The target is a DUF1830 domain-containing protein from Cyanophyceae, or possibly one domain of it: MEISVLPLVANHATTGLCYYQNATSQVQLLRIRQTLEKVIFPGDRILFHAAPEDTLDIYSSTPTGFMQIDRIACSQLQVIES

The starting binder is an antibody Fv: VH: EVKLHQSGAELVNPGASVKISCKAPGYESLYYFIEWVKQRPGHGLEWIGEILPRINKINYNEKFKDKATFTADTSSNTAYMQLSSLTSDDSAVYYCAKYPEYYWGQGTTVTVSS VL: DIELTQSPSSMYASLGERVTITCKASQDVSSAVNWFQQKPGKSPKTLIYHSSFLGDGVPSRFSGSGSGQDYSLIISSLEFEDMGIYYCLQDIRLPFTFGGGTKLELK

This is the structural model for those sequences.
């Protein structure tokens, strides 16, 4: 949401613009090590900056807590700016 | 407290086109979907579609895919919706809103003359 | 398309009364439900987004709840300024769809 603009390492030369949507019916927690931590509700769509070597860790809510369900290379989430 | 500003009312002839603008405050607005919504008298709200200006990602409601065209000018933080081949059914108030909190514009009334 | 059915379509209520408006989706919408208030001649105003988050500047007498297919907007103590039409919207599956509206009038 609002913090999708601001993962806030000032080094724009090593980052690209990425897009992610929580297409599941579960609340997710997204992490990129030390630069992004965000709770994403079902259907939420975010844009964020990340280095292509970063990985997005995805945790889903379950009755017993958040469990990691995926890890995606941010290079796979890159989009082209208009 | 966040406000989107839309262009003024339009009185247009059938068959013509109209282009409605929606200016959002601040650079960060380019990173969020701008939603377009139609409201005719006696009909509730209809979702027309959306645009994410930063990457030009567009989703149209199929019902409006041949009626509405979305563009954006990132240098001016402005999204646009063009409505083509206007008929009386297009007479309505049109709104823009910024996802996901839905900060709304003030609305643009389009009246298609007979 | 996901259908949202609002109930009631219109109602009268007294100042200070607790008001509940419901929105039933034709399939699970996973709390991706938003509530708007529209007063005559005005644009919609966001009351609730993501089912339960209060919009900016919205009085605390408004709240939202629900899960799955069933969602509610609650006004804990009705005030004169709360007259208007209330709409729900689901924003999880394209095309996004609105409920038909609930007209709230004072007795």

The site comprises the target's strand residues L17, Y19, G43, D44, R45, L47 and H49 and loop residues S25, F41, P42 and V79 to S82. Numbering is sequential along each chain; binder residues are marked VH or VL, and unmarked residues are the target's. All structures and binding effects here are model predictions, not experimental findings.

The first mutant combines Y to L at VH position 31, E to Q at VH position 50 and F to W at VL position 53. The original residues rest on L47, form a salt bridge with R45 and lie against F41, respectively. Binding probably deteriorates sharply, and no reliable pose emerges. Neutralizing a partner of R45 is a plausible cause, though the edits cannot be separated.

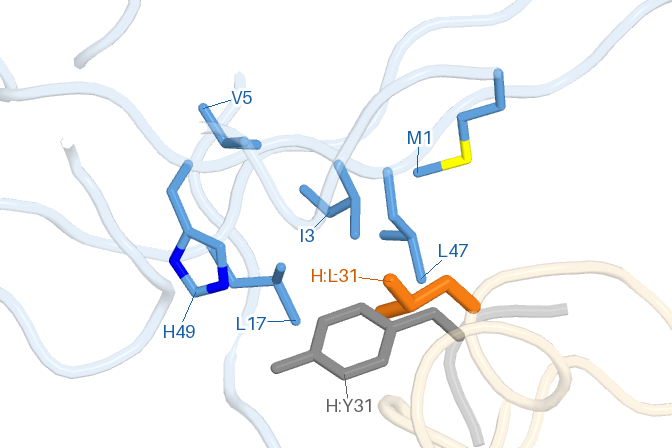
Y to L at VH position 31 near L17, L47 and H49, with the old side chain gray, the new one orange and target residues blue, as in every close-up. Each close-up shows one of several predicted models, with close polar atoms joined by dashes; the description keeps to bonds found in a majority of the models.

The next mutant carries Y to E at VH position 32, K to T at VH position 57 and D to Y at VL position 91. VH Y32 touches V5, VH K57 lies against Y19, and VL D91 has no lasting contact. The predicted interaction is much weaker than the current lead's. The placement is uncertain, but shorter side chains may leave V5 and Y19 less covered.

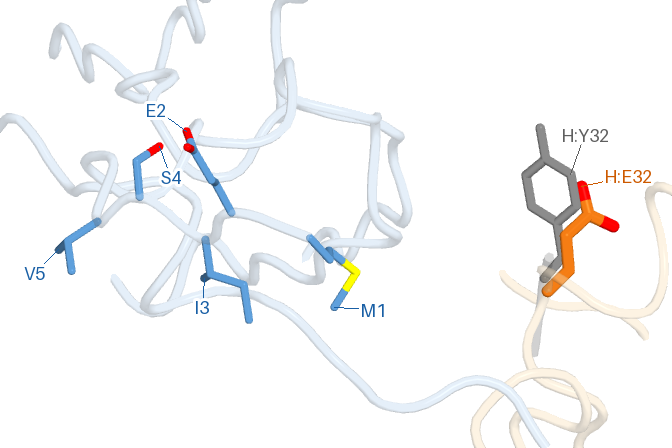
Y to E at VH position 32, with M1 to V5.

Y to M at VH position 32 is then joined by E to Y at VH position 101 and H to Y at VL position 50. Beforehand, VH Y32 meets V5, VH E101 grazes E2, and VL H50 contacts F41 while hydrogen-bonding to D44. The mutant likely loses on binding. No dependable pose results, although the longer tyrosine might not reproduce histidine's fit between F41 and D44.

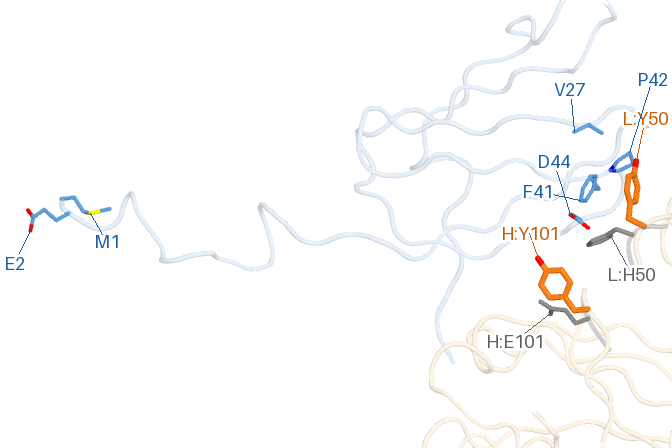
H to Y at VL position 50 and E to Y at VH position 101, with E2, F41 and D44.

Another mutant has R to E at VH position 54, H to N at VL position 50 and I to F at VL position 92. VH R54 covers L17 and L47, pairs with E81 and shares a backbone hydrogen bond with S82; VL H50 engages F41 and D44, and VL I92 rests on P42. The set is predicted to disfavor binding strongly. The pose is unresolved, and repulsion between the new glutamate and E81 is one possible contributor.

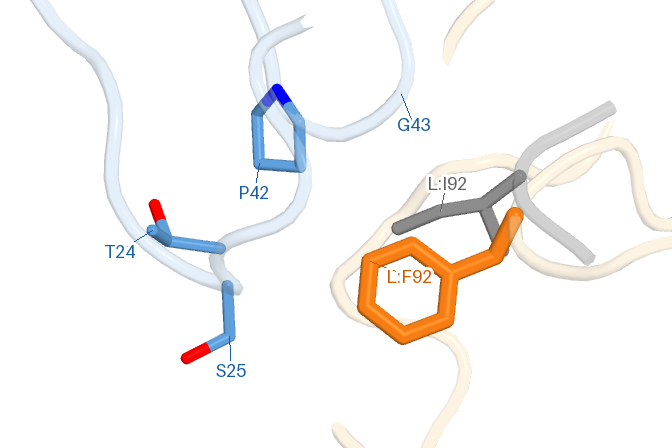
I to F at VL position 92, with S25, P42 and G43.

R to K at VH position 54, facing L17, L47 and E81, comes with A to S at VL position 32, which brushes P42, and F to L at VL position 53, which contacts F41. Binding probably improves, and this mutant becomes the current lead. Lysine preserves arginine's contacts and also packs against E81, leucine still covers F41, and serine hydrogen-bonds to the P42 backbone. Adding a bond while preserving packing may explain the shared gain.

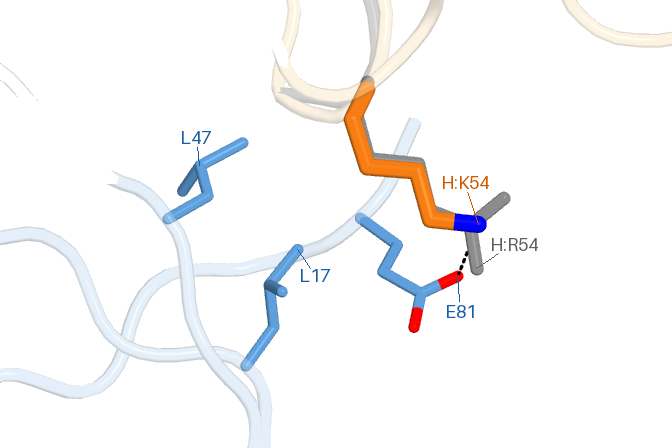
R to K at VH position 54, with L17, L47 and E81.

Y to H at VH position 99 replaces a ring that lies on R45 and hydrogen-bonds to D44, R45 and the G43 backbone. The computed interaction is much stronger, so the edit is carried forward. Histidine only skims D44 and R45. The contacts do not explain the gain, but suggest that tyrosine's hydrogen bonds are dispensable.

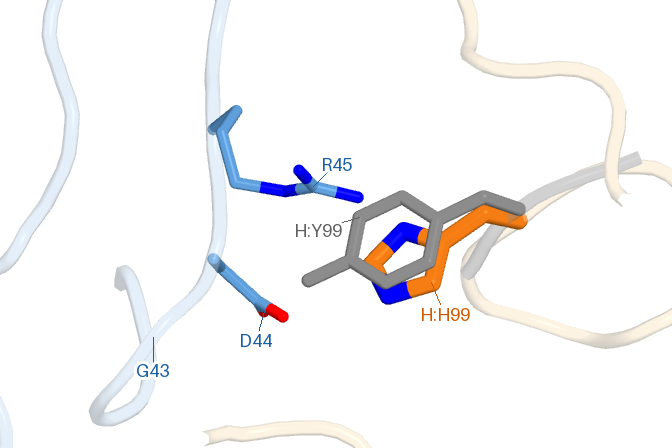
Y to H at VH position 99, with G43, D44 and R45.

The following mutant makes F to Y at VH position 33, S to D at VL position 32 and I to W at VL position 92. The old residues respectively flank R45, bond to the P42 backbone and cover P42 and G43. It likely loses heavily on binding. Tyrosine adds a hydrogen bond to Y19, tryptophan retains the loop contacts, and VH Y32 reaches I3. Aspartate, normally unable to donate a hydrogen bond, loses serine's link to P42, which may outweigh these additions.

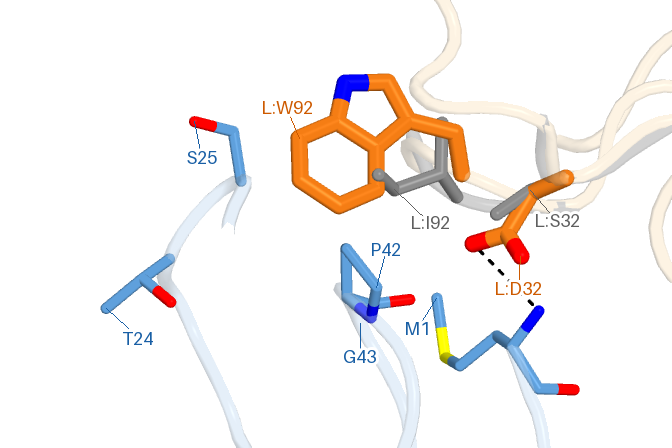
I to W at VL position 92 and S to D at VL position 32, with P42 and G43.

N to D at VH position 59 alters a residue on the fringe of R45. The edit is predicted to disfavor binding. Aspartate remains marginal and forms no salt bridge, so the contacts leave the loss unexplained.

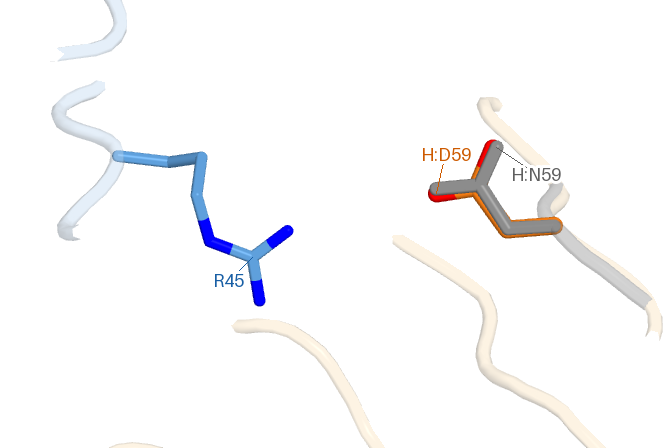
N to D at VH position 59, with R45.

Next come E to I at VH position 50, L to G at VH position 52 and I to V at VL position 92. These replace a salt-bridge partner of R45, a leucine spanning Y19 and L47, and the cover over P42 and G43. Binding probably deteriorates greatly, with no trustworthy pose. Each edit removes charge or packing surface, so any could contribute.

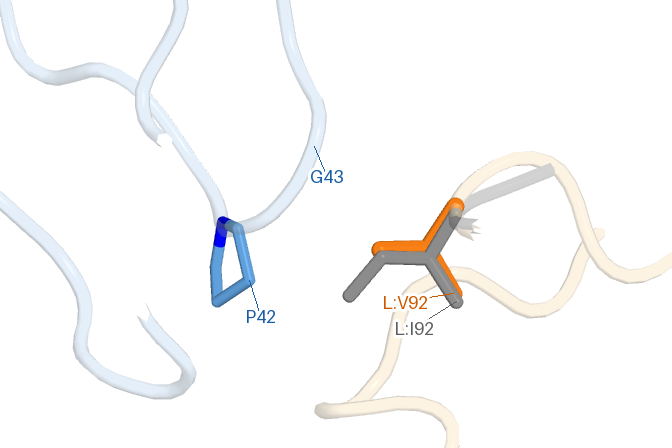
I to V at VL position 92, with P42 and G43.

L to Y at VH position 52 changes only the residue spanning Y19 and L47. The modelled interaction is far weaker than the current lead's. No pose can be assigned with confidence, but the space probably suits a compact hydrophobic side chain better than a long aromatic one.

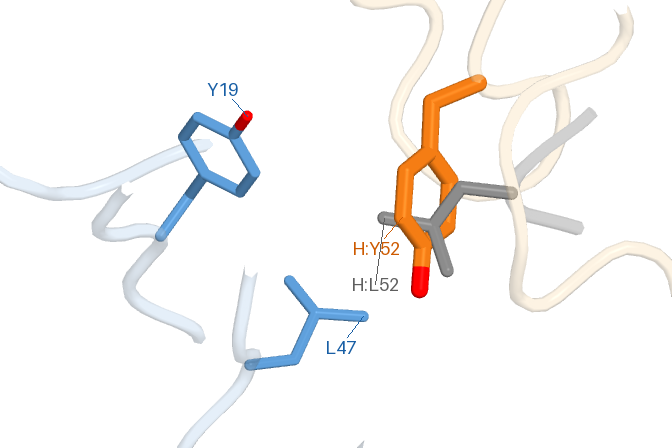
L to Y at VH position 52, with Y19 and L47.

H to Y at VH position 99, where histidine skims D44 and R45, accompanies D to S at VL position 91 and R to E at VL position 93, neither in steady contact. The mutant likely wins on binding and becomes the current lead. Tyrosine lies against D44 and R45 and hydrogen-bonds to D44, while the VL positions stay clear of the target. Since histidine earlier outperformed tyrosine in isolation, the VL edits may help indirectly, through loop shape or charge.

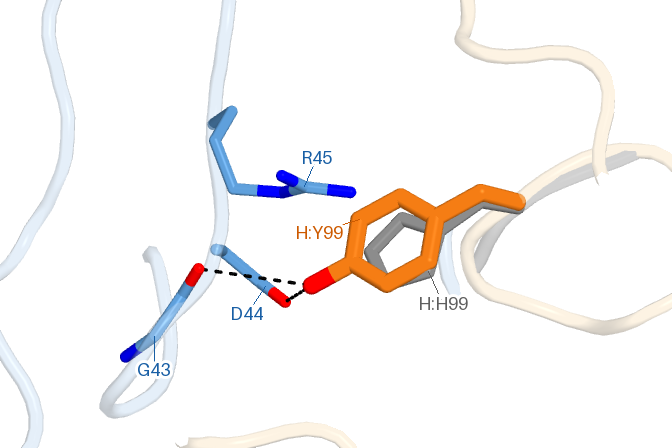
H to Y at VH position 99, with G43, D44 and R45.

A further mutant changes VH alone: Y to N at position 31, Y to F at position 32 and P to S at position 100. VH Y31 now contacts P7, L17, L47 and H49, hydrogen-bonding to the last, while VH Y32 grazes L6 and VH P100 grazes D44. The set is expected to disfavor binding. Asparagine scarcely reaches L47, phenylalanine makes no stable contact, serine stays marginal, and VH I55 leaves L17. Losing the broad ring of VH Y31 seems the likeliest cause.

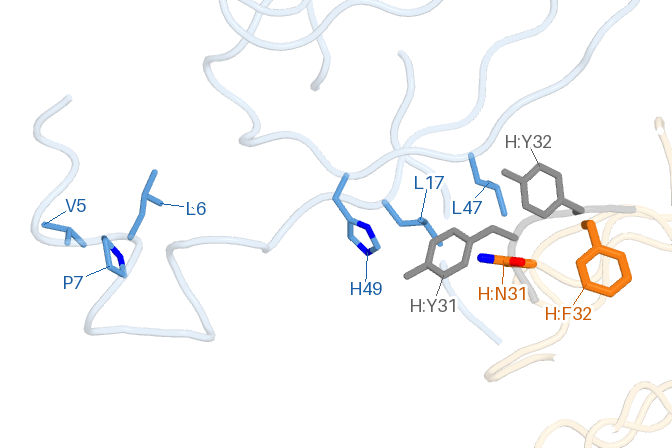
Y to N at VH position 31 and Y to F at VH position 32, with L6, P7, L17, L47 and H49.

E to K at VH position 28 reverses a charge with no persistent target contact. Binding probably deteriorates. Lysine makes no contact either, but VH Y31 trades packing on H49 for V5, and VH I55 loses L17, suggesting an indirect disturbance of the loops.

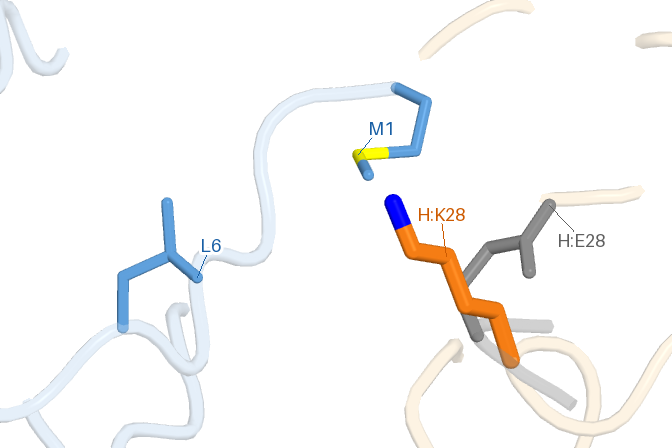
E to K at VH position 28, with M1 and L6.

K to L at VH position 54 is combined with Y to E at VH position 99 and Y to N at VL position 49. The lysine touches L47, pairs with E81 and bonds to S82; VH Y99 engages D44 and R45; VL Y49 is by now out of steady contact. The predicted interaction is stronger, making this the current lead. Leucine gives up the salt bridge but packs against L17, L47 and E81 and keeps the backbone bond. Glutamate pairs with R45, and asparagine remains uninvolved. Better hydrophobic cover and charge pairing may both contribute.

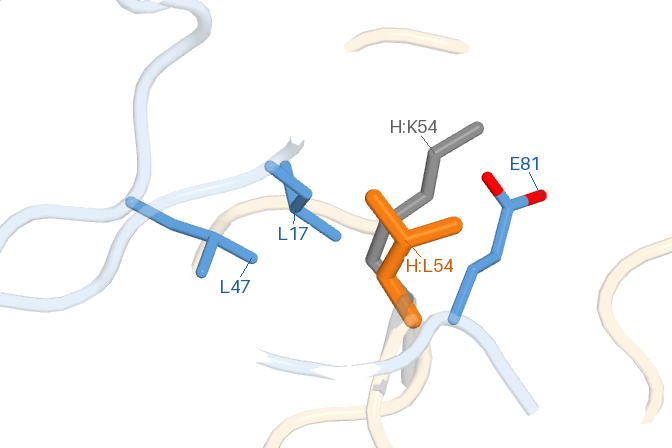
K to L at VH position 54, with L17, L47 and E81.

Y to L at VH position 32, now without a stable contact, joins F to G at VH position 33, which flanks R45, and S to R at VL position 30, which nestles against S25 and P42. The mutant likely loses badly on binding. Its pose is indeterminate, but glycine could leave R45 exposed and arginine could crowd the target's loops.

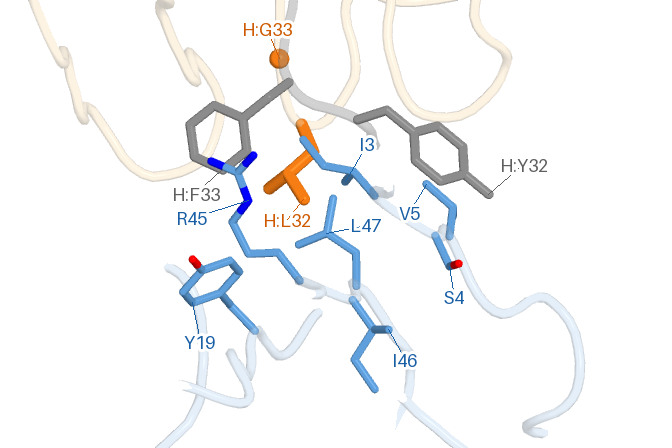
Y to L at VH position 32 and F to G at VH position 33, with V5, Y19, R45 and L47.

The best design overall has a confidently modelled interface and is predicted to bind far better than the start. It differs by VH L54 and E99 and VL S32, N49, L53, S91 and E93: VH: EVKLHQSGAELVNPGASVKISCKAPGYESLYYFIEWVKQRPGHGLEWIGEILPLINKINYNEKFKDKATFTADTSSNTAYMQLSSLTSDDSAVYYCAKEPEYYWGQGTTVTVSS VL: DIELTQSPSSMYASLGERVTITCKASQDVSSSVNWFQQKPGKSPKTLINHSSLLGDGVPSRFSGSGSGQDYSLIISSLEFEDMGIYYCLQSIELPFTFGGGTKLELK

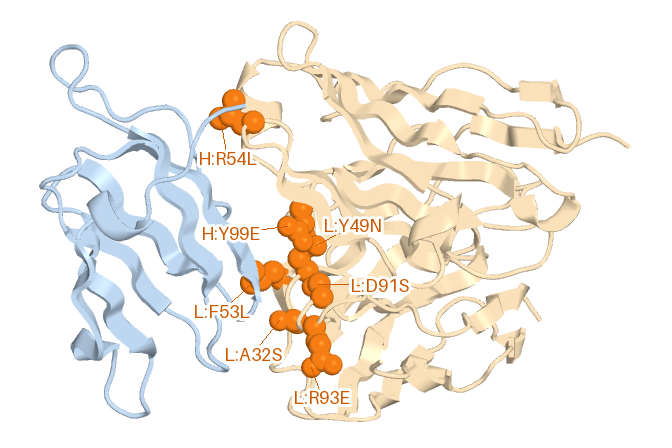
The final complex, with the target pale blue, the binder pale orange and side chains that differ from the start as orange spheres.

The predictions favor surrounding R45 with acids, at VH positions 35, 50 and 99, beside the ring of VH F33, although position 99 also accepts histidine or tyrosine. The patch of L17, Y19, L47 and V79 suits aliphatic residues such as VH L52, L54 and I55, with VH K57 against Y19 and VH Y31 reaching H49. Backbone bonding to S82 persists, whereas a salt bridge to E81 appears optional. Around F41 to D44, the favored arrangement is small hydroxyl-bearing residues at VL positions 30 and 32, histidine at VL position 50, and moderate hydrophobic bulk at VL positions 53 and 92.

Single edits argue against tyrosine at VH position 52, aspartate at VH position 59 and lysine at VH position 28. Combined edits argue, less conclusively, against neutralizing VH E50, removing the rings of VH Y31 or F33, replacing VL H50, and placing an acid at VH position 54 or VL position 32.